Q: A phenylalanine juts from a helix in the middle of this site on the large ribosomal subunit protein uL29 from Similichlamydia.

The target sequence is: MGSREDLSELSEIELKNRLRAVRRDLFFLSGEYSLARRVPKPHQLKLLRKTIARLLTEQRARFLRGGDRHVG

The starting minibinder is: SALERFVGSLSEKQGGKLIEILIKEAKRLRKLFEKDPKSLRIGREFFNATTVLVYLFEKFPDKFPEAEAIFIELEDAFVRIVN

A model of the two together, with the target as the first chain:
């Protein structure tokens, strides 16, 4: 599995929950790095930030498509 | 953790009151930490206050919808200051 980027398949609740979880992970990792004097791998921080950006982009895209709702 | 269990025992009334107190404390600590980003003491106090808010938001997410943006801003501020 090359990526987990098929975010369009997540429900709105799943997308929101994923965003909060990744933000929490970044917060705790940043505390570990700066306050506990651990040396985390720099790519972990970058990956979390990139994941947050992609989740926010998907949220924005859904907002812009809000009038594109299909009716059954 | 003991902190998660403590938050888990709180009523909505207790949680709401604690959220109000900790938002004020965290905002004050953020300003202090911005002025002295190398202070481990101030950084740890800010981190700890924000951590409690993270757990409170997880328990009471629908109770405090306007507070969610504040929690996220506090988390982002910590991450920016230490990186």
């Amino acid at each position: 599995m090359g990526s987990r980027e098929d975010l369009s398949e997540l429900s709105e609740i799943e997308l929101k929950n994923r965003l909060r979880a990744v933000r929490r992970d970044l917060f705790f990792l940043s505390g570990e790095y700066s306050l506990a004097r651990r040396v985390p791998k720099p790519h972990q921080l970058k990956l979390l930030r990139k994941t947050i950006a992609r989740l926010l982009t998907e949220q924005r895209a859904r907002f812009l498509r809000g009038g594109d709702r299909h009716v059954g | 953790s003991a902190l998660e269990r403590f938050v888990g025992s709180l009523s909505e009334k207790q949680g709401g009151k604690l959220i109000e107190i900790l938002i004020k404390e965290a905002k004050r600590l953020r300003k202090l930490f911005e002025k002295d980003p190398k202070s481990l003491r101030i950084g740890r106090e800010f981190f700890n206050a924000t951590t409690v808010l993270v757990y409170l938001f997880e328990k009471f997410p629908d109770k405090f919808p306007e507070a969610e943006a504040i929690f996220i801003e506090l988390e982002d501020a910590f991450v920016r200051i230490v990186n």

How are substitutions in the binder judged?

A: Structures and effects on binding alike come from a model's assessment of the predicted interface, not from measurement. Each variant is built on the best design so far, the reference, and compared with it.

Q: What does Phe78 to Tyr do, in the binder's fourth helix?

A: It is expected to leave affinity about the same, so Phe stays. Both rings rest on the target's Phe27, Ser30 and Gly31, but Tyr loses contact with Leu35. The site seems to accept the hydroxyl without rewarding it.

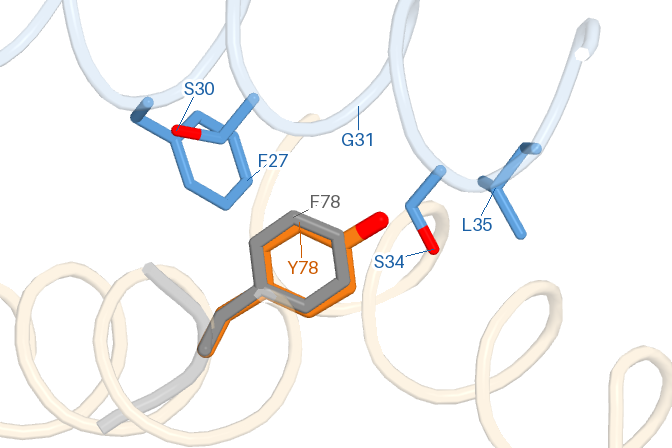
Phe78 to Tyr, with the old side chain gray, the new one orange, and target residues including Phe27, Ser30 and Leu35 blue. Only one of the repeated predictions is pictured each time, with dashes for its possible hydrogen bonds; the text follows the consensus of the predictions, so the two can differ.

Q: And Glu75 to Asp, on the same helix?

A: That is expected to reduce affinity sharply. Glu75 lies against the target's Phe27, whereas with Asp the binder has no reliable placement. Since the charge is unchanged, the shorter reach is a plausible cause.

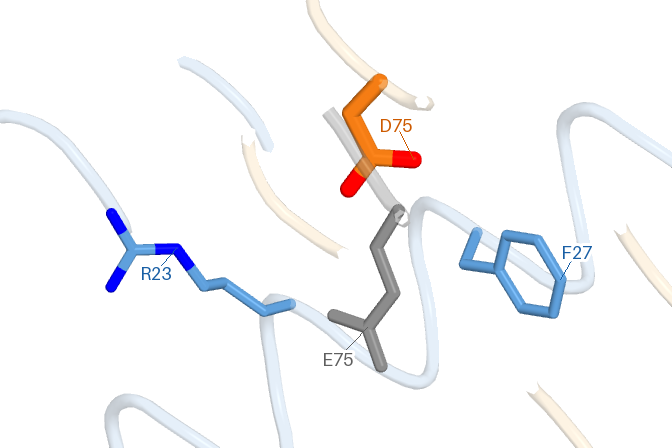
Glu75 to Asp, overlaid on the reference pose beside target Arg23 and Phe27.

Q: What about Gly43 to Lys, in the third helix?

A: A large drop in affinity is expected. Gly43 only grazes the target's Leu35, and with Lys no convincing complex emerges. A long, positive side chain may be unwelcome near this arginine-rich target.

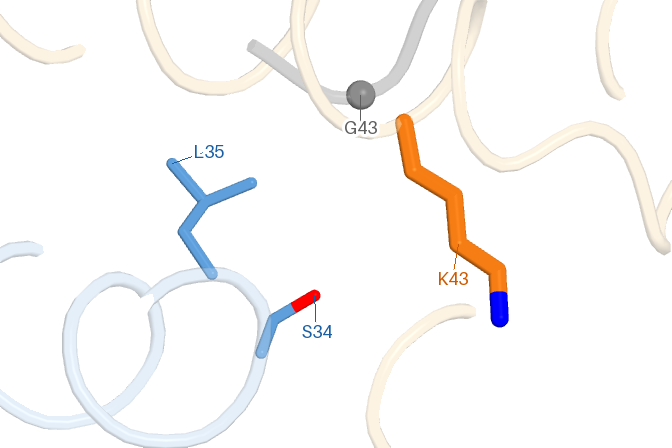
Gly43 to Lys, near target Ser34 and Leu35.

Q: Suppose Val54 to Arg, Glu68 to Phe and Val79 to Phe come together?

A: They are expected to reduce affinity greatly. In the reference, Val54 meets the target's Arg24 and Phe27, Glu68 pairs with its Lys16, and Val79 touches its Leu26. The variant's docking is uncertain. Charge repulsion, a lost salt bridge or crowding could each contribute.

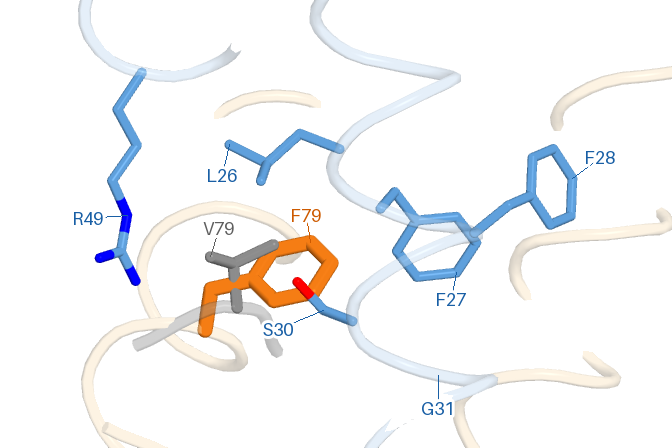
Val79 to Phe, overlaid on the reference pose near target Leu26, Phe27 and Ser30.

Q: How do Tyr55 to Ile and Phe57 to Tyr fare, in the third helix?

A: Predicted affinity hardly moves, and neither is kept. Tyr55 only brushes the target's Phe28, and Phe57 leans on its Arg20. Neither replacement holds a lasting contact, which suggests that both positions are peripheral.

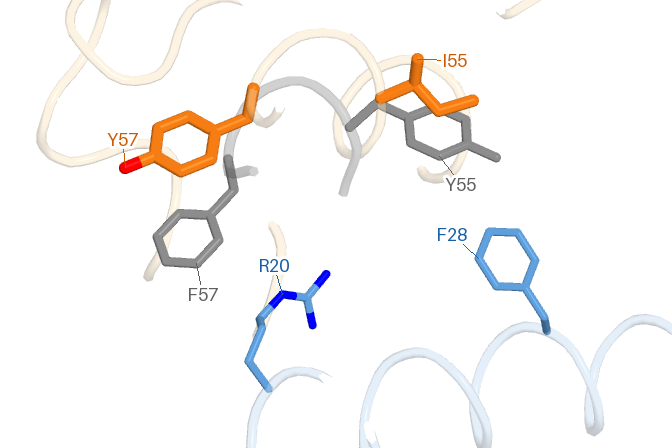
Phe57 to Tyr and Tyr55 to Ile, with target Arg20 and Phe28.

Q: And Tyr55 to Lys alone?

A: No real change in affinity is expected, so Tyr remains. Lys gives up the faint touch on the target's Phe28, apparently at little cost.

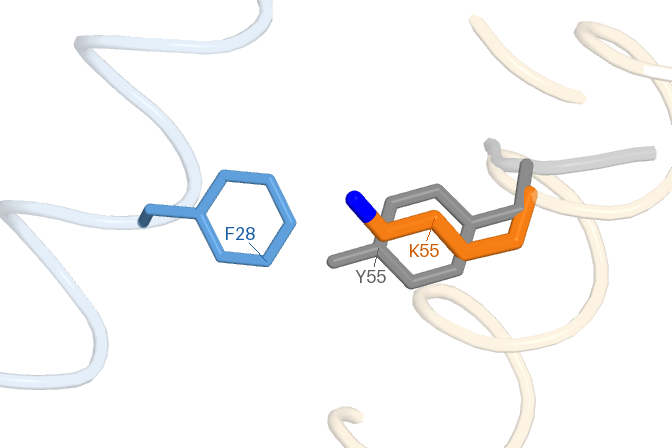
Tyr55 to Lys, beside target Phe28.

Q: What follows from Arg44 to His with Val82 to Tyr?

A: The pair is expected to reduce affinity severely. Arg44, in the third helix, hydrogen-bonds to the backbone of the target's Leu35, and Val82, in the fourth, touches its Ser34. The variant cannot be placed with confidence. His may be too short or Tyr too bulky, but their effects are not separated.

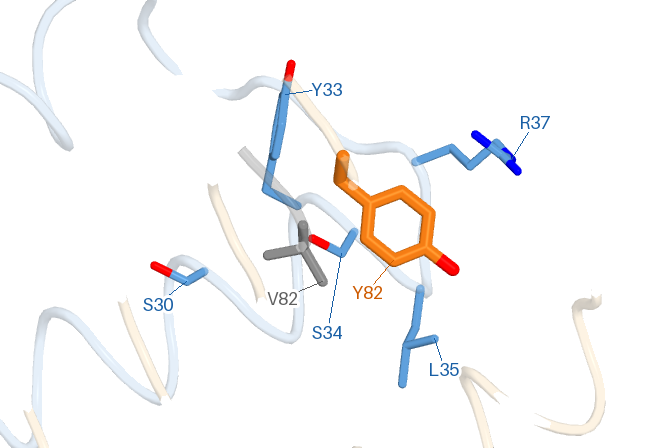
Val82 to Tyr, among target Ser30, Tyr33, Ser34 and Leu35.

Q: What does Phe47 to Ile do, in the third helix?

A: Expected affinity falls steeply. Phe47 nestles among the target's Phe27, Phe28, Gly31 and Leu35, and Ile yields no dependable complex. Glycine leaves a hollow on a helix surface, which a short, beta-branched side chain probably cannot fill as the ring does.

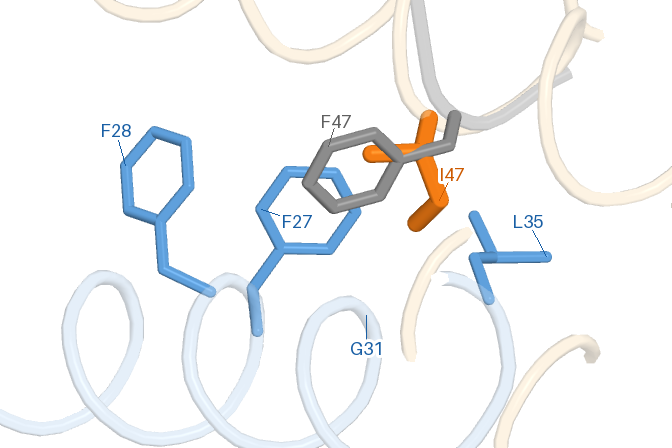
Phe47 to Ile, overlaid on the reference pose with target Phe27, Phe28, Gly31 and Leu35.

Q: And Val54 to Trp, further along that helix?

A: Affinity is predicted to stay level, and Val is retained. Val touches the target's Arg24 and Phe27, while Trp keeps Arg24 and exchanges Phe27 for Arg20 and Phe28. There appears to be room for bulk here, but no benefit from it.

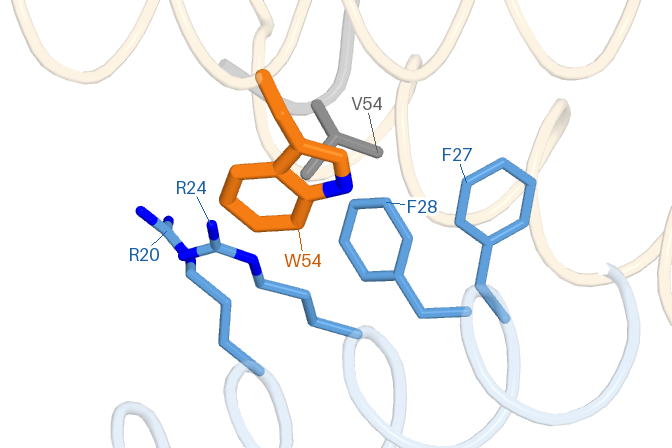
Val54 to Trp, with target Arg20, Arg24, Phe27 and Phe28.

Q: What about Phe47 to Met together with Pro61 to Phe, in the loop after the third helix?

A: This variant is expected to enhance affinity and becomes the reference. Met reaches the same target residues as Phe47, perhaps because it is long and flexible. Pro61 scarcely reaches the target's Arg20, whereas Phe61 settles against it. The binder's Asp62 also gains a salt bridge to target Lys16, although its Arg44 loses the hydrogen bond to Leu35. This variant alone cannot show which substitution helps.

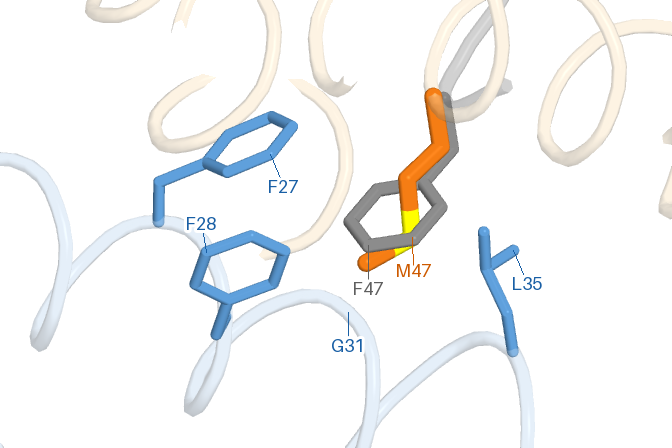
Phe47 to Met, among target Phe27, Phe28, Gly31 and Leu35.

Q: What if Met47 goes back to Phe, with Phe61 still in place?

A: That is expected to enhance affinity further, giving a new reference. Position 47 keeps the same neighbors, so the ring presumably fits them more snugly, and the binder's Val54 now also touches target Phe28. Only Pro61 to Phe separates this design from the start, so the net gain belongs to the loop substitution.

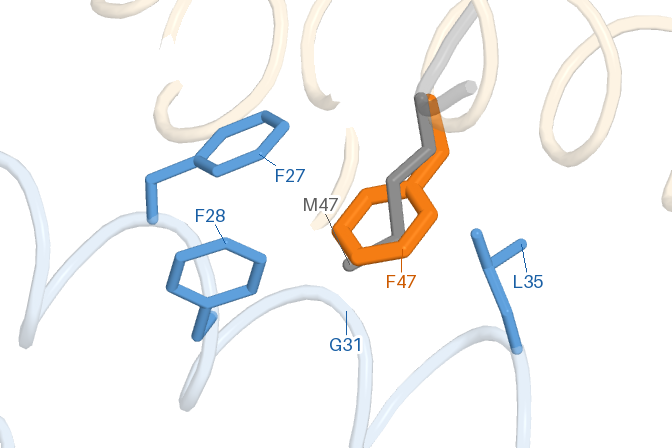
Met47 to Phe, among target Phe27, Phe28, Gly31 and Leu35.

Q: How about Tyr55 to Lys, Phe61 to Trp and Val79 to Ile?

A: A large loss of affinity is predicted. In this reference Phe61 lies across the target's Ile13, Lys16 and Asn17, but Trp merely skims Arg20, and the binder's Asp62 loses its salt bridge. Ile79 keeps Val's contacts with target Leu26 and Phe27, and Lys55, neutral earlier, again stays clear of the target. Suspicion therefore falls on Trp, though it is not isolated.

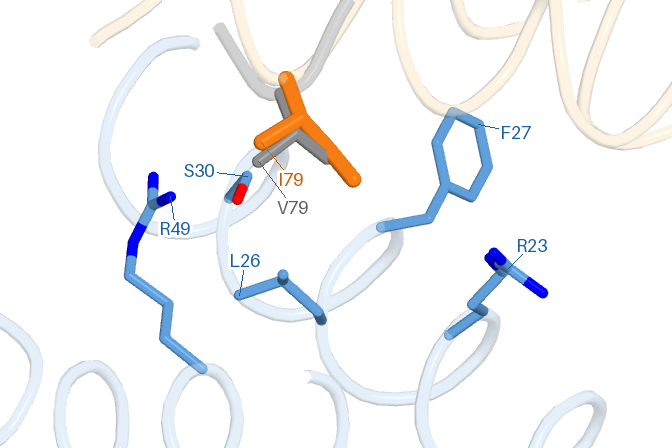
Val79 to Ile, near target Arg23, Leu26, Phe27 and Ser30.

Q: And Arg44 to Gln with Phe47 to Leu?

A: Together they are expected to reduce affinity greatly. The reference holds the target's Leu35 through Arg44 and covers the patch around its Gly31 with Phe47, while the variant finds no trustworthy arrangement. Leu may be a poor stand-in for the ring, but losing Arg could matter too.

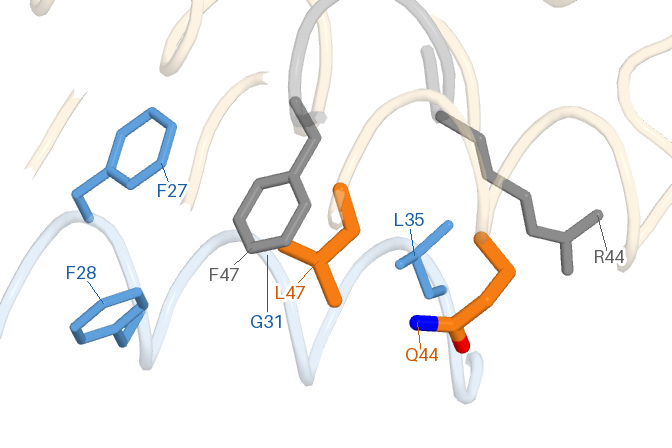
Phe47 to Leu and Arg44 to Gln, with target Phe27, Phe28, Gly31 and Leu35.

Q: What happens with Phe47 to Thr and Thr50 to Lys?

A: Predicted affinity drops a long way. Both original residues press on the target's Phe27 from the third helix, and without them the binding mode is unresolved. A small polar group and a charged one probably suit that oily surface badly.

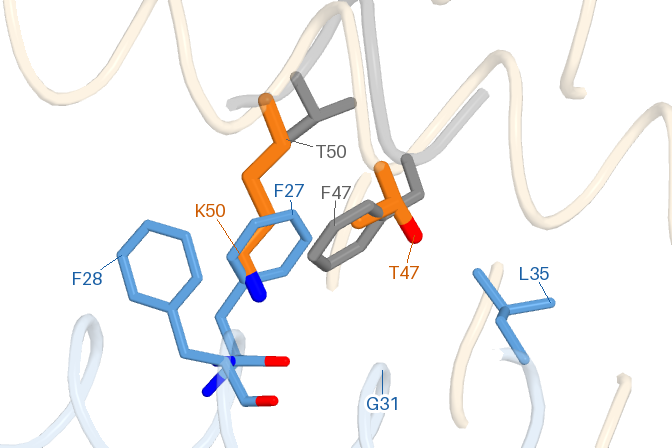
Phe47 to Thr and Thr50 to Lys, overlaid on the reference pose by target Phe27, Phe28, Gly31 and Leu35.

Q: And Phe47 to Tyr, Glu58 to Leu and Phe78 to Met?

A: These are expected to reduce affinity heavily, with no credible complex to inspect. They alter both rings that cover the target's Phe27 and Gly31, and remove Glu58's salt bridge to its Arg24. No single substitution can be blamed.

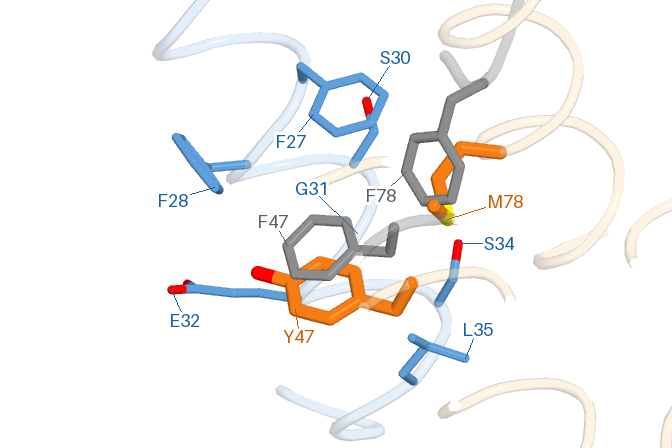
Phe47 to Tyr and Phe78 to Met, with target Phe27, Phe28, Gly31 and Leu35.

Q: What comes of Gly43 to Gln, Glu75 to Gln and Phe78 to Tyr?

A: The combination is expected to enhance affinity, and all three enter the reference. Gln43 goes beyond glycine's faint touch, resting on the target's Leu35 and hydrogen-bonding to its Ser34. Gln75 keeps Glu's contacts with target Arg23 and Phe27, trading a salt bridge to Arg20 for a hydrogen bond to the backbone of Arg23. Tyr78 again lets go of Leu35. Since Tyr78 alone is neutral in the starting design, the glutamines are the likelier contributors.

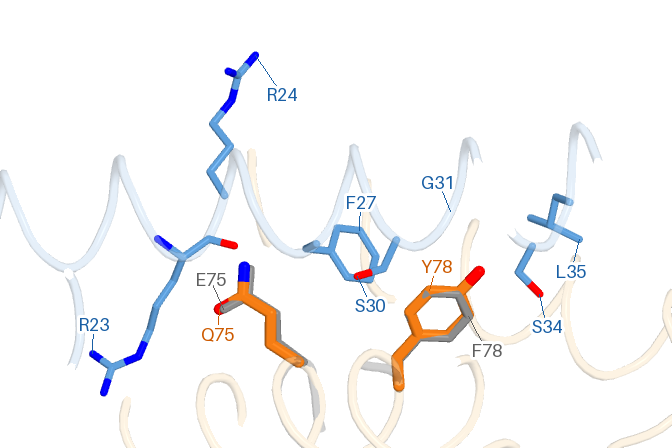
Phe78 to Tyr and Glu75 to Gln, with target Arg23, Phe27, Ser30 and Gly31.

Q: What about Gln43 to Leu, Phe47 to Arg and Thr50 to Ser?

A: Affinity is expected to be much reduced. Leu43 still touches the target's Leu35 but cannot hydrogen-bond to Ser34, and Ser50 stays on its Phe27. Arg47 bonds to the backbone of target Phe28 but no longer packs against that residue or Gly31. The binder's Gln75 also loses hold of Arg23. The new polar bond seemingly cannot repay these losses.

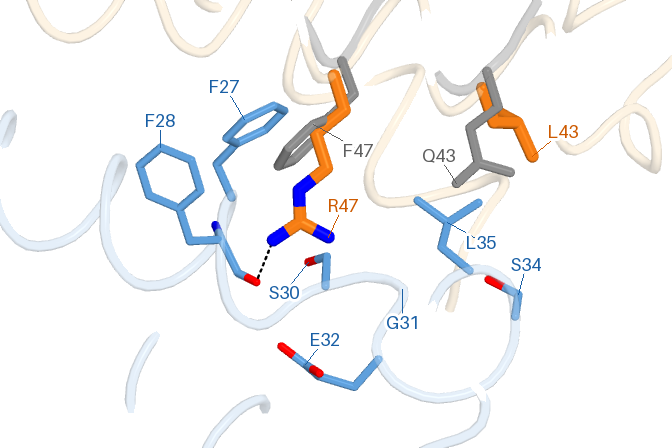
Phe47 to Arg and Gln43 to Leu, with target Phe27, Phe28, Ser34 and Leu35.

Q: And Leu40 to Tyr, in the third helix, with Asp62 to Pro, in the loop?

A: Expected affinity is essentially unchanged, so the reference stands. Tyr40 sits more fully on the target's Leu35 than Leu does, while Pro62 gives up Asp's contact with target Ile13 and its salt bridge to Lys16. Gain and loss may cancel.

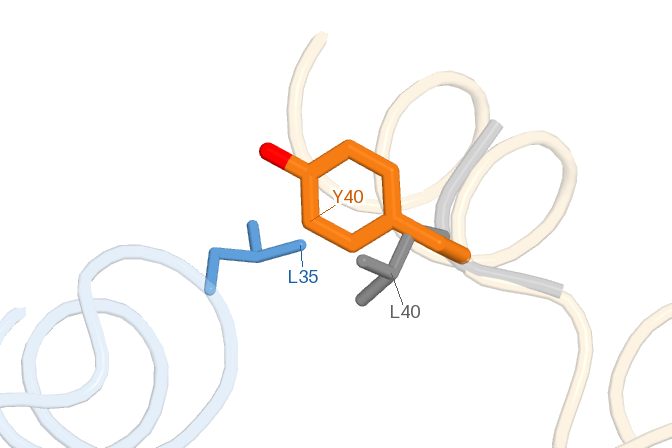
Leu40 to Tyr, beside target Leu35.

Q: Which design comes out best overall?

A: The one carrying Gly43 to Gln, Pro61 to Phe, Glu75 to Gln and Phe78 to Tyr. Its interface is confidently modelled, and its predicted affinity is far above that of the start.

Its sequence is: SALERFVGSLSEKQGGKLIEILIKEAKRLRKLFEKDPKSLRIQREFFNATTVLVYLFEKFFDKFPEAEAIFIELQDAYVRIVN

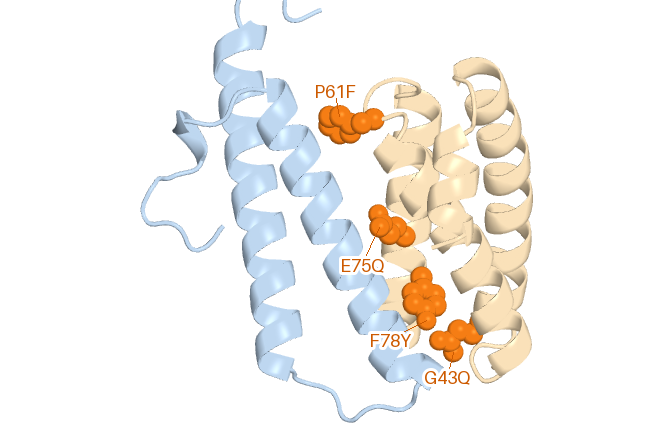
The whole final complex, with the target pale blue, the binder pale orange, and side chains that differ from the start as orange spheres.

Q: So what does this target want from a binder?

A: The predictions favor aromatic cover for the target's Phe27, Phe28, Gly31 and Leu35. On the binder, that means Phe at 47, with Met a weaker alternative, and Phe or Tyr at 78, supported by Thr50, Thr51, Val54 and Val79. They also favor Phe at loop position 61, lying along the target helix from Ile13 to Arg20, with the binder's acidic Glu58 and Asp62 meeting target Arg20 and Lys16. Glutamines at 43 and 75 appear to offer useful reach and hydrogen bonds, while 55 and 57 seem to matter little.

The clearest things to avoid are Ile at 47, Asp at 75 and Lys at 43, each predicted to be very costly alone. Trp at 61, replacements for Arg44, and Leu, Thr, Tyr or Arg at 47 also look unfavorable, though they appear only alongside other substitutions.